# Shaping a nanobody loop against a DUF86 protein

A methionine on a helix of the target, a DUF86 domain-containing protein from Pseudomonadota, lay against two aromatic rings from a nanobody's third complementarity-determining region (CDR3). Every structure and binding effect described here is a computed estimate, not a measurement.

Target sequence: MSAPRLPDYLEHMAQAASDACTFVDGLDKAAFLSDRRTQQAVVMSLIILGEAATKVMDAHPDFAQAHSAVPWRGMRGMRNRIAHGYFDINLDVVWDTVQIALPELLRQLPVLCRAVQIGSGQDDLPGAASG

Starting nanobody: QVQLVESGGGLVQAGGSLRLSCAASGRTSSINAMGWFRQAPGKEREFVAAILRNPGTTYYADSVKGRFTISRDNAKNTVYLQMNSLKPEDTAVYYCAAATEGWFLDTAEAYDYWGQGTQVTVSS

Modelled complex:
Amino acid sequence: MSAPRLPDYLEHMAQAASDACTFVDGLDKAAFLSDRRTQQAVVMSLIILGEAATKVMDAHPDFAQAHSAVPWRGMRGMRNRIAHGYFDINLDVVWDTVQIALPELLRQLPVLCRAVQIGSGQDDLPGAASG
Amino acid sequence: QVQLVESGGGLVQAGGSLRLSCAASGRTSSINAMGWFRQAPGKEREFVAAILRNPGTTYYADSVKGRFTISRDNAKNTVYLQMNSLKPEDTAVYYCAAATEGWFLDTAEAYDYWGQGTQVTVSS
Repeated sequence: MSAPRLPDYLEHMAQAASDACTFVDGLDKAAFLSDRRTQQAVVMSLIILGEAATKVMDAHPDFAQAHSAVPWRGMRGMRNRIAHGYFDINLDVVWDTVQIALPELLRQLPVLCRAVQIGSGQDDLPGAASG
Repeated sequence: QVQLVESGGGLVQAGGSLRLSCAASGRTSSINAMGWFRQAPGKEREFVAAILRNPGTTYYADSVKGRFTISRDNAKNTVYLQMNSLKPEDTAVYYCAAATEGWFLDTAEAYDYWGQGTQVTVSS
């Protein structure tokens, strides 16, 4: 398998963010705080999200800088915090991340994905050529 | 370029209270969150509390919930940590921190700027 590329990292971010939102769908905060299985599923999705964001920052720093409205450093910090302090994870922070931060990220990601497709020449713009 | 200056540390007996202040200066319009961390000798720095600029949501470490309160001045450039019911295990250097991103605020890596710290000592 070839090494993952920028479009792959962005897709991993989108999937992980979408998964975390889906996992809490229909729950209120009290239900989330008492649901250990859902907590663990969400935390795993946040780790995946932060890892993918870290790879964008490391391998494509100019791209990350061009899209500075995306919280690249916050997502890397999130992954590192979870990896180093699993038993110390603040579930209030996790809940707010899923409820507030992830929906905004999901609105931003389509713009980033389009920017990569245009710049990469992937598909040679078959959709753009057909209009 | 943001500078953070803490004040209000000192020596207090167990059960007592202290109020820490952190004034931010410089390019403060870029700050989206501020928080407090602490470090006891020989221990890792740990999260204490944080506050978002918008909408003002607060977060606390479990060890301080119900005893500590983080708040922000209407001027928006100063945060406070009201520490009540202090215990000897609260003894540490307390650091103010500021983040240009308002994401996952209980991790030190989220913060771009740090103060030099203020000592809090709680005697038994």

The methionine was Met78, and the rings belonged to binder Trp103 and Phe104. Outside CDR3, binder Tyr59, Tyr60 and Lys65 made polar contacts with target Asp96, Asn90 and Asp92, respectively. Each step mutated the running best, initially this starting design.

## The flanks and center of CDR3

Step 1 was Glu101Lys + Ala110Ser. Binder Glu101 had rested on target Pro71 and hydrogen-bonded to the Gly74 backbone, while binder Ala110 had no steady partner. The pair greatly improved predicted binding and became the running best. Lys101 bonded to the backbone of target Ser68 and lay along Ala69, Val70 and Pro71, whereas Ser110 only grazed target Gly74. Lysine's reach may have suited this target loop, but neither mutation was tested alone.

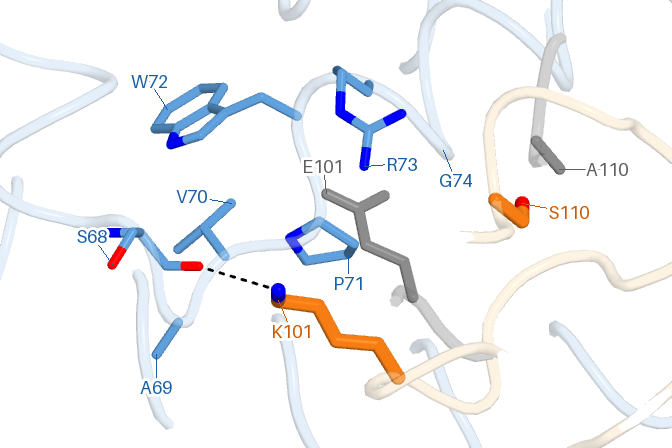
Glu101Lys + Ala110Ser beside target Ser68 through Gly74, with old side chains gray, new ones orange and target residues blue. Only one of the repeated predictions is pictured each time, with dashes for its possible hydrogen bonds; the description keeps to bonds found in a majority of the models.

Step 2 was Phe104Lys + Tyr111Phe. Binder Phe104 had nestled among target Met78, Arg81, Ile82, Val93 and Thr97, and binder Tyr111 had brushed target Arg73. The modelled interaction lost much strength against the running best, and the pair was discarded. No reliable pose emerged. A charge in a largely nonpolar pocket was a plausible cause, although Tyr111Phe may have contributed.

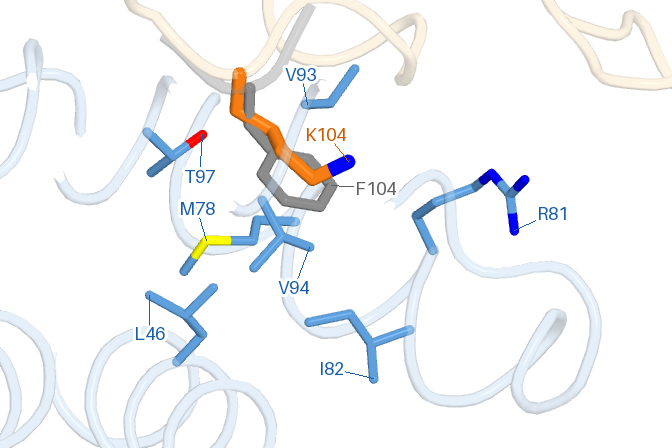
Phe104Lys laid onto the earlier design's pose, near target Met78, Arg81, Ile82 and Val93.

Step 3, Gly102Ser + Phe104Trp, changed the same pocket residue and a glycine that scarcely reached target Ala101. Carrying both, the binder was predicted to attach less firmly, and neither was kept. Serine added no contact, while tryptophan reached target Leu46 and Val94 but left Arg81. Binder Thr107 lost its hydrogen bond to the target's Gly77 backbone, perhaps because the larger ring shifted the loop.

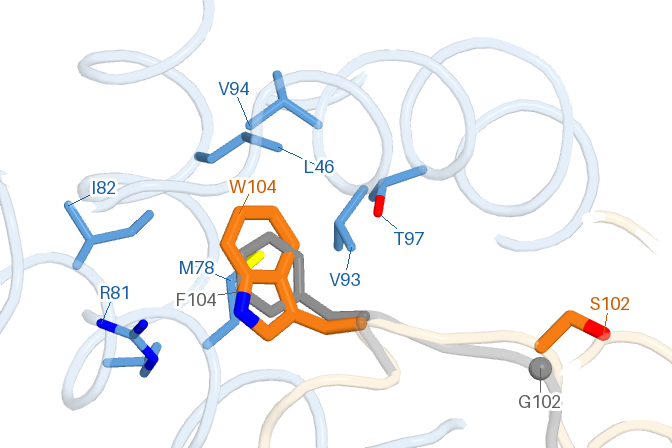
Gly102Ser + Phe104Trp with target Leu46, Met78, Ile82 and Val94.

## Along the target from Asp88 to Ala101

Step 4, Gly102Phe, placed a ring where the glycine had skimmed target Ala101. It improved computed binding and was carried forward. Phe102 lay against target Asp96, Ile100 and Ala101. Binder Trp103 also reached target Leu105, and the Phe104 backbone bonded to target Thr97. Covering more of the helix apparently outweighed the losses, which included the salt bridge from binder Lys65 to target Asp92.

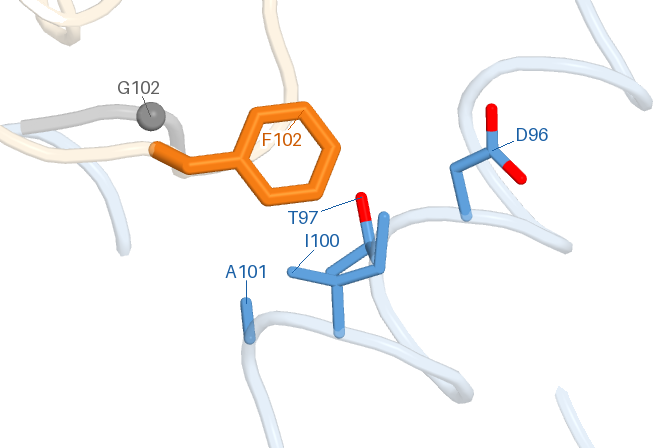
Gly102Phe beside target Asp96, Thr97, Ile100 and Ala101.

Step 5, Asp106Gln, replaced an aspartate that formed a salt bridge with target Arg81 and touched Val93. The predicted interaction gained strength, making this the running best. Gln106 hydrogen-bonded to the backbones of target Asp88 and Asn90 and rested against Ile89 and Asn90. Glutamine is longer than aspartate and can donate hydrogen bonds, which probably let it engage this target loop.

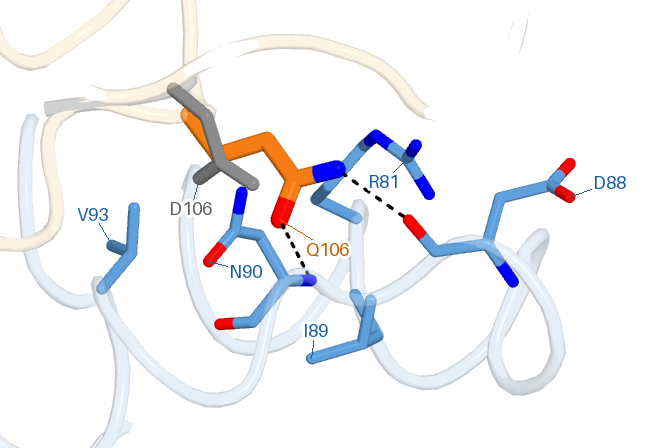
Asp106Gln among target Arg81, Asp88, Ile89, Asn90 and Val93.

Step 6, Phe102Gly, removed the ring from target Asp96, Ile100 and Ala101. With glycine restored, the binder was expected to hold less firmly, so Phe102 stayed. Only a faint contact with target Ala101 remained at this position, supporting the inference that covering the helix was useful.

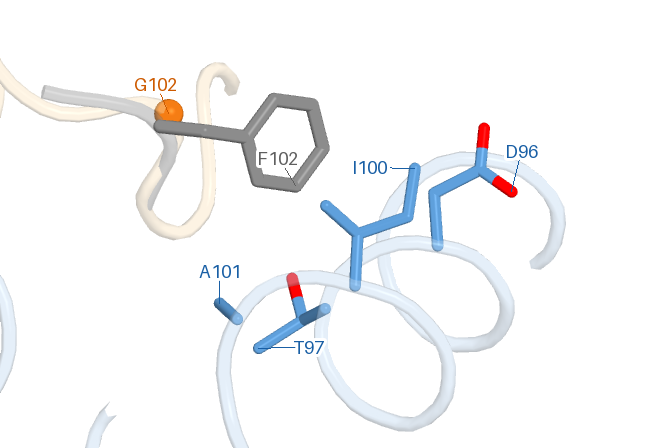
Phe102Gly beside target Asp96, Thr97, Ile100 and Ala101.

Step 7 was Lys101Glu + Gln106Asp. The lysine had engaged target Ser68 and Ala69, and the glutamine target Asp88 through Asn90. The pair greatly worsened predicted binding and was dropped. Asp106 recovered its salt bridge to target Arg81, but Glu101 hardly met the target. Losing backbone hydrogen bonds at both target loops probably mattered, though the share due to position 101 was not isolated.

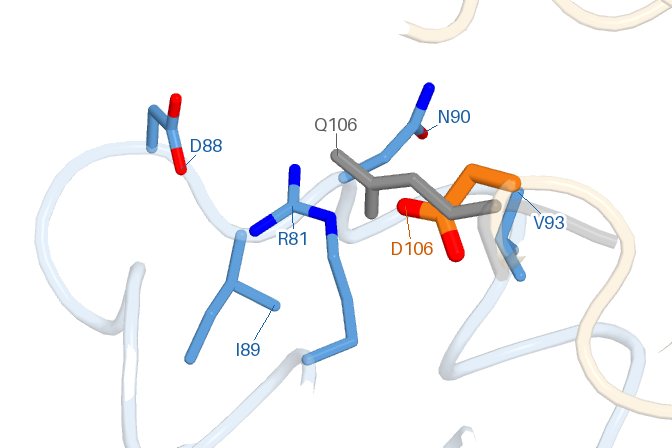
Gln106Asp among target Arg81, Asp88, Ile89, Asn90 and Val93.

## The target helix around Gly74 and Gly77

Step 8, Thr107Gln, lengthened a residue that sat against target Gly77 and Met78 and bonded to the Gly77 backbone. The modelled interaction was much weaker than that of the running best, and threonine stayed. Gln107 bonded to the backbones of target Gly74 and Met78 and touched Arg81, but binder Trp103 lost target Leu105. Glycine lets a partner approach a helix closely, so a longer side chain may have disturbed the fit despite its new bonds.

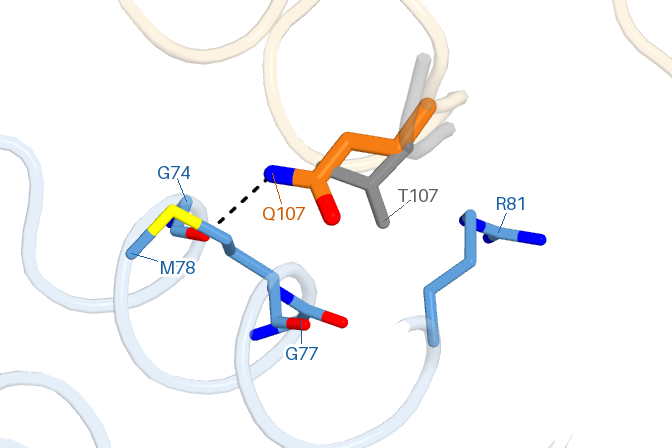
Thr107Gln beside target Gly74, Gly77, Met78 and Arg81.

Step 9, Thr107Ser, took a methyl group away from the same contact with target Gly77 and Met78. Carrying serine, the binder was predicted to attach about as firmly, and the running best was unchanged. Ser107 lost touch with target Met78 but kept the bond to Gly77, suggesting that a small hydroxyl-bearing residue was sufficient.

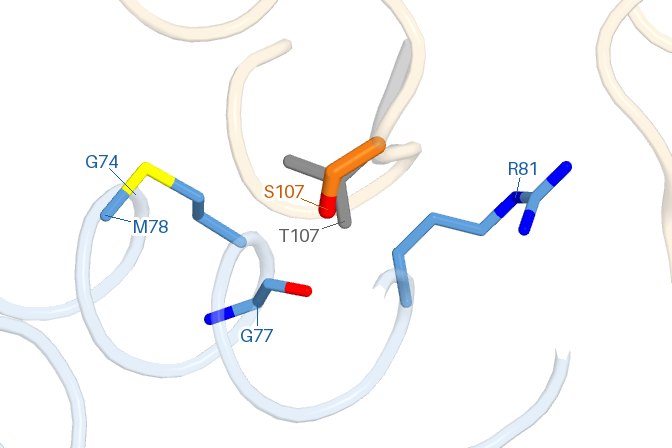
Thr107Ser beside target Gly74, Gly77, Met78 and Arg81.

Step 10, Ser110Asn, altered a residue that only grazed target Gly74. It worsened computed binding and was not kept. Asparagine made the same marginal contact, which did not explain the result. The effect may have been indirect, since binder Trp103 lost target Leu105, and binder Phe104 lost target Arg81 and its backbone bond to Thr97.

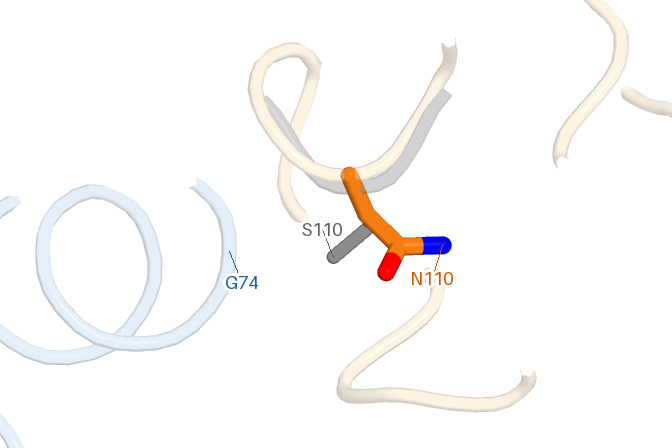
Ser110Asn near target Gly74.

Step 11, Thr107Tyr, put an aromatic ring where threonine had met target Gly77 and Met78. The predicted interaction lost a great deal of strength, and the variant was set aside. Tyr107 leaned on target Met78 and Arg81 without bonding to Gly77, and even binder Tyr60 lost its bond to target Asn90. The ring's bulk probably displaced the binder.

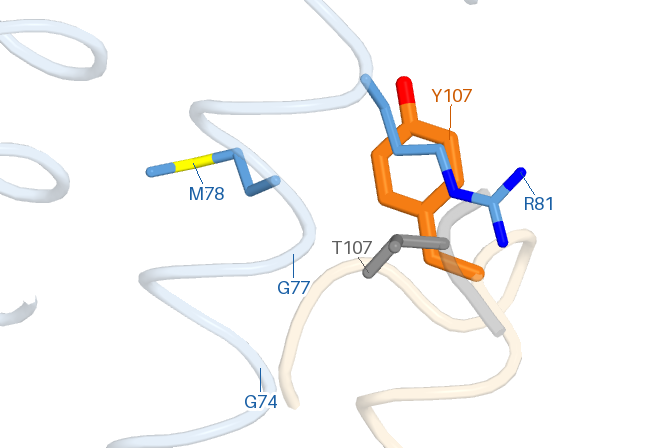
Thr107Tyr beside target Gly74, Gly77, Met78 and Arg81.

Step 12, Thr107Lys, exchanged the hydroxyl bonded to target Gly77 for a long, positively charged chain. With lysine, the binder was expected to attach far less firmly, and threonine again stayed. The variant could not be placed with confidence. Excess length would fit the other results at this position, and repulsion from target Arg81 may have added to it.

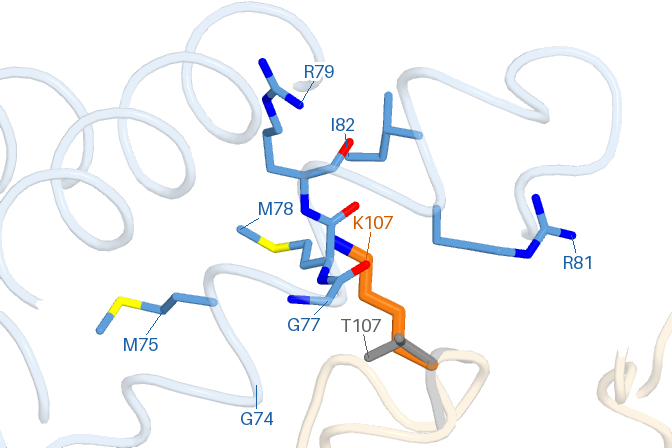
Thr107Lys laid onto the earlier design's pose, near target Gly77, Met78, Arg79 and Arg81.

## The Met78 pocket and its surroundings

Step 13 was Phe104Trp alone. In the running best, the phenylalanine touched target Met78, Arg81, Ile82, Ile89 and Val93, and its backbone bonded to Thr97. The mutation greatly worsened predicted binding and was dropped. Tryptophan reached target Leu46 and Val94 but gave up Arg81 and the Thr97 bond, while binder Gln106 stopped packing against target Ile89 and Asn90. The pocket seemed to admit the larger ring only at its neighbors' expense.

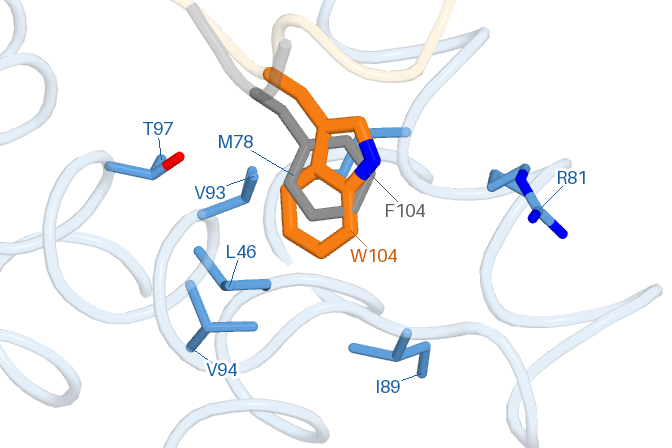
Phe104Trp among target Leu46, Met78, Ile89, Val93 and Thr97.

Step 14, Phe102Leu, replaced the ring lying on target Asp96, Ile100 and Ala101. The modelled interaction roughly kept the strength of the running best, which retained phenylalanine. Leu102 touched only target Ile100, so nonpolar contact with that residue may have mattered more than aromaticity.

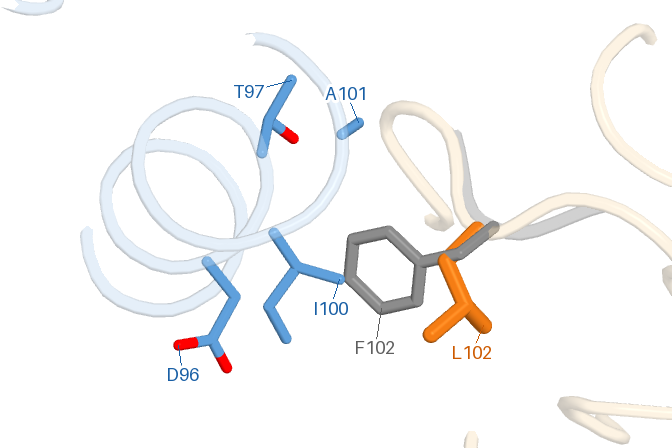
Phe102Leu beside target Asp96, Thr97, Ile100 and Ala101.

Step 15, Phe104Leu, made the same exchange in the pocket lined by target Met78, Ile82 and Val93. Carrying leucine here, the binder was predicted to hold much less firmly, and the mutation was discarded. Leu104 touched target Met78, Val94 and Thr97 and kept its backbone bond, but lost target Arg81, Ile82, Ile89 and Val93. Binder Trp103 also lost target Met78. Leucine probably could not span the pocket as the flat ring had.

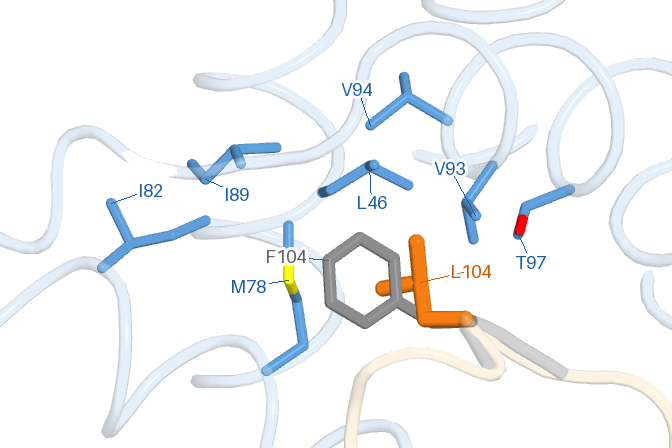
Phe104Leu among target Met78, Ile82, Ile89, Val94 and Thr97.

Step 16, Tyr111Glu, changed a residue that merely brushed target Arg73. It greatly worsened computed binding, so tyrosine stayed. Glu111 was equally peripheral, and its own contacts offered no explanation. Binder Phe102, Trp103 and Thr107 each lost an interaction, suggesting that the tyrosine had helped support the shape of CDR3.

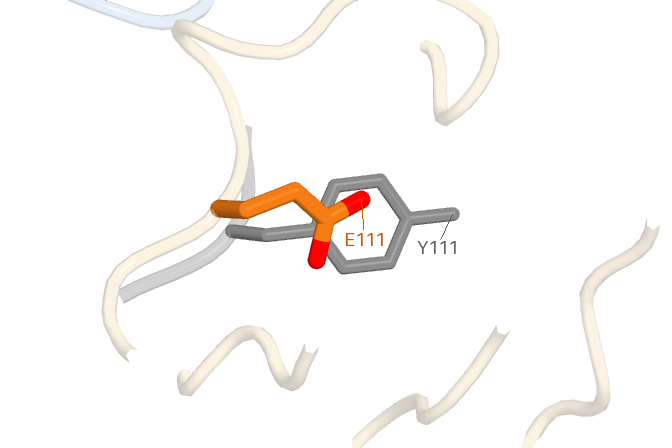
Tyr111Glu, with no target residue close enough to be drawn.

Step 17, Phe104Val, shortened the side chain that reached across target Met78, Arg81, Ile82, Ile89 and Val93. The predicted interaction fell far below the running best in strength, and phenylalanine stayed. Val104 met only target Val93 and Thr97, and binder Tyr59 and Tyr60 lost their contacts with target Asp92 and Asn90, respectively. An underfilled pocket probably loosened the wider interface.

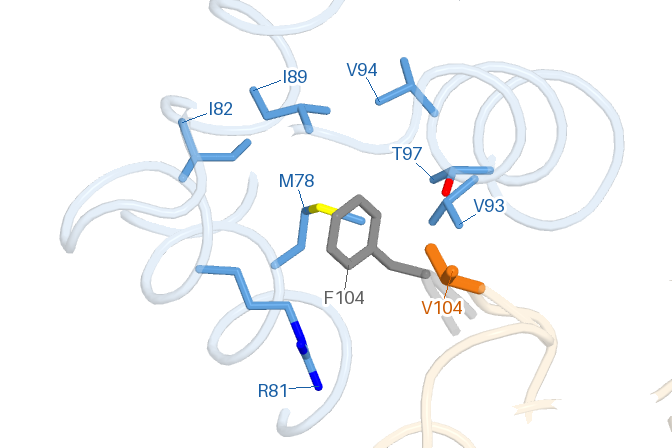
Phe104Val among target Met78, Ile82, Ile89, Val93 and Thr97.

## The whole interface

The overall best design was the one reached in step 5, carrying Glu101Lys + Gly102Phe + Asp106Gln + Ala110Ser. Its interface was modelled with confidence, and its predicted binding was far better than that of the start.

Final nanobody: QVQLVESGGGLVQAGGSLRLSCAASGRTSSINAMGWFRQAPGKEREFVAAILRNPGTTYYADSVKGRFTISRDNAKNTVYLQMNSLKPEDTAVYYCAAATKFWFLQTAESYDYWGQGTQVTVSS

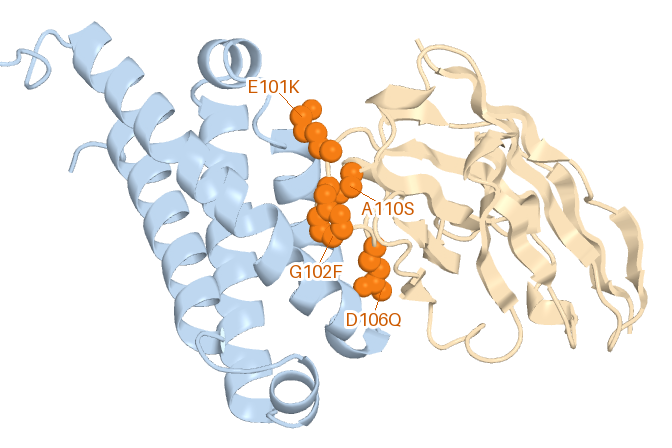
The final complex, with the target pale blue, the binder pale orange and the side chains changed by Glu101Lys + Gly102Phe + Asp106Gln + Ala110Ser as orange spheres.

The predictions favored a closely fitted nonpolar core around target Met78. Binder Trp103, never mutated, made the broadest contact, and position 104 favored phenylalanine over both larger and smaller side chains. Binder position 102 did best with a nonpolar group against target Ile100, whether phenylalanine or leucine.

Around that core, the predictions favored hydrogen bonds to the target's backbone: from binder Gln106 to target Asp88 and Asn90, and from threonine or serine at 107 to target Gly77. Binder Lys101, bonded to target Ser68, was favored together with Ser110. The changes to avoid in the binder were resizing Phe104 (and probably charging it), leaving glycine at 102 or aspartate at 106, placing a long or bulky residue at 107, and introducing asparagine at 110 or glutamate at 111.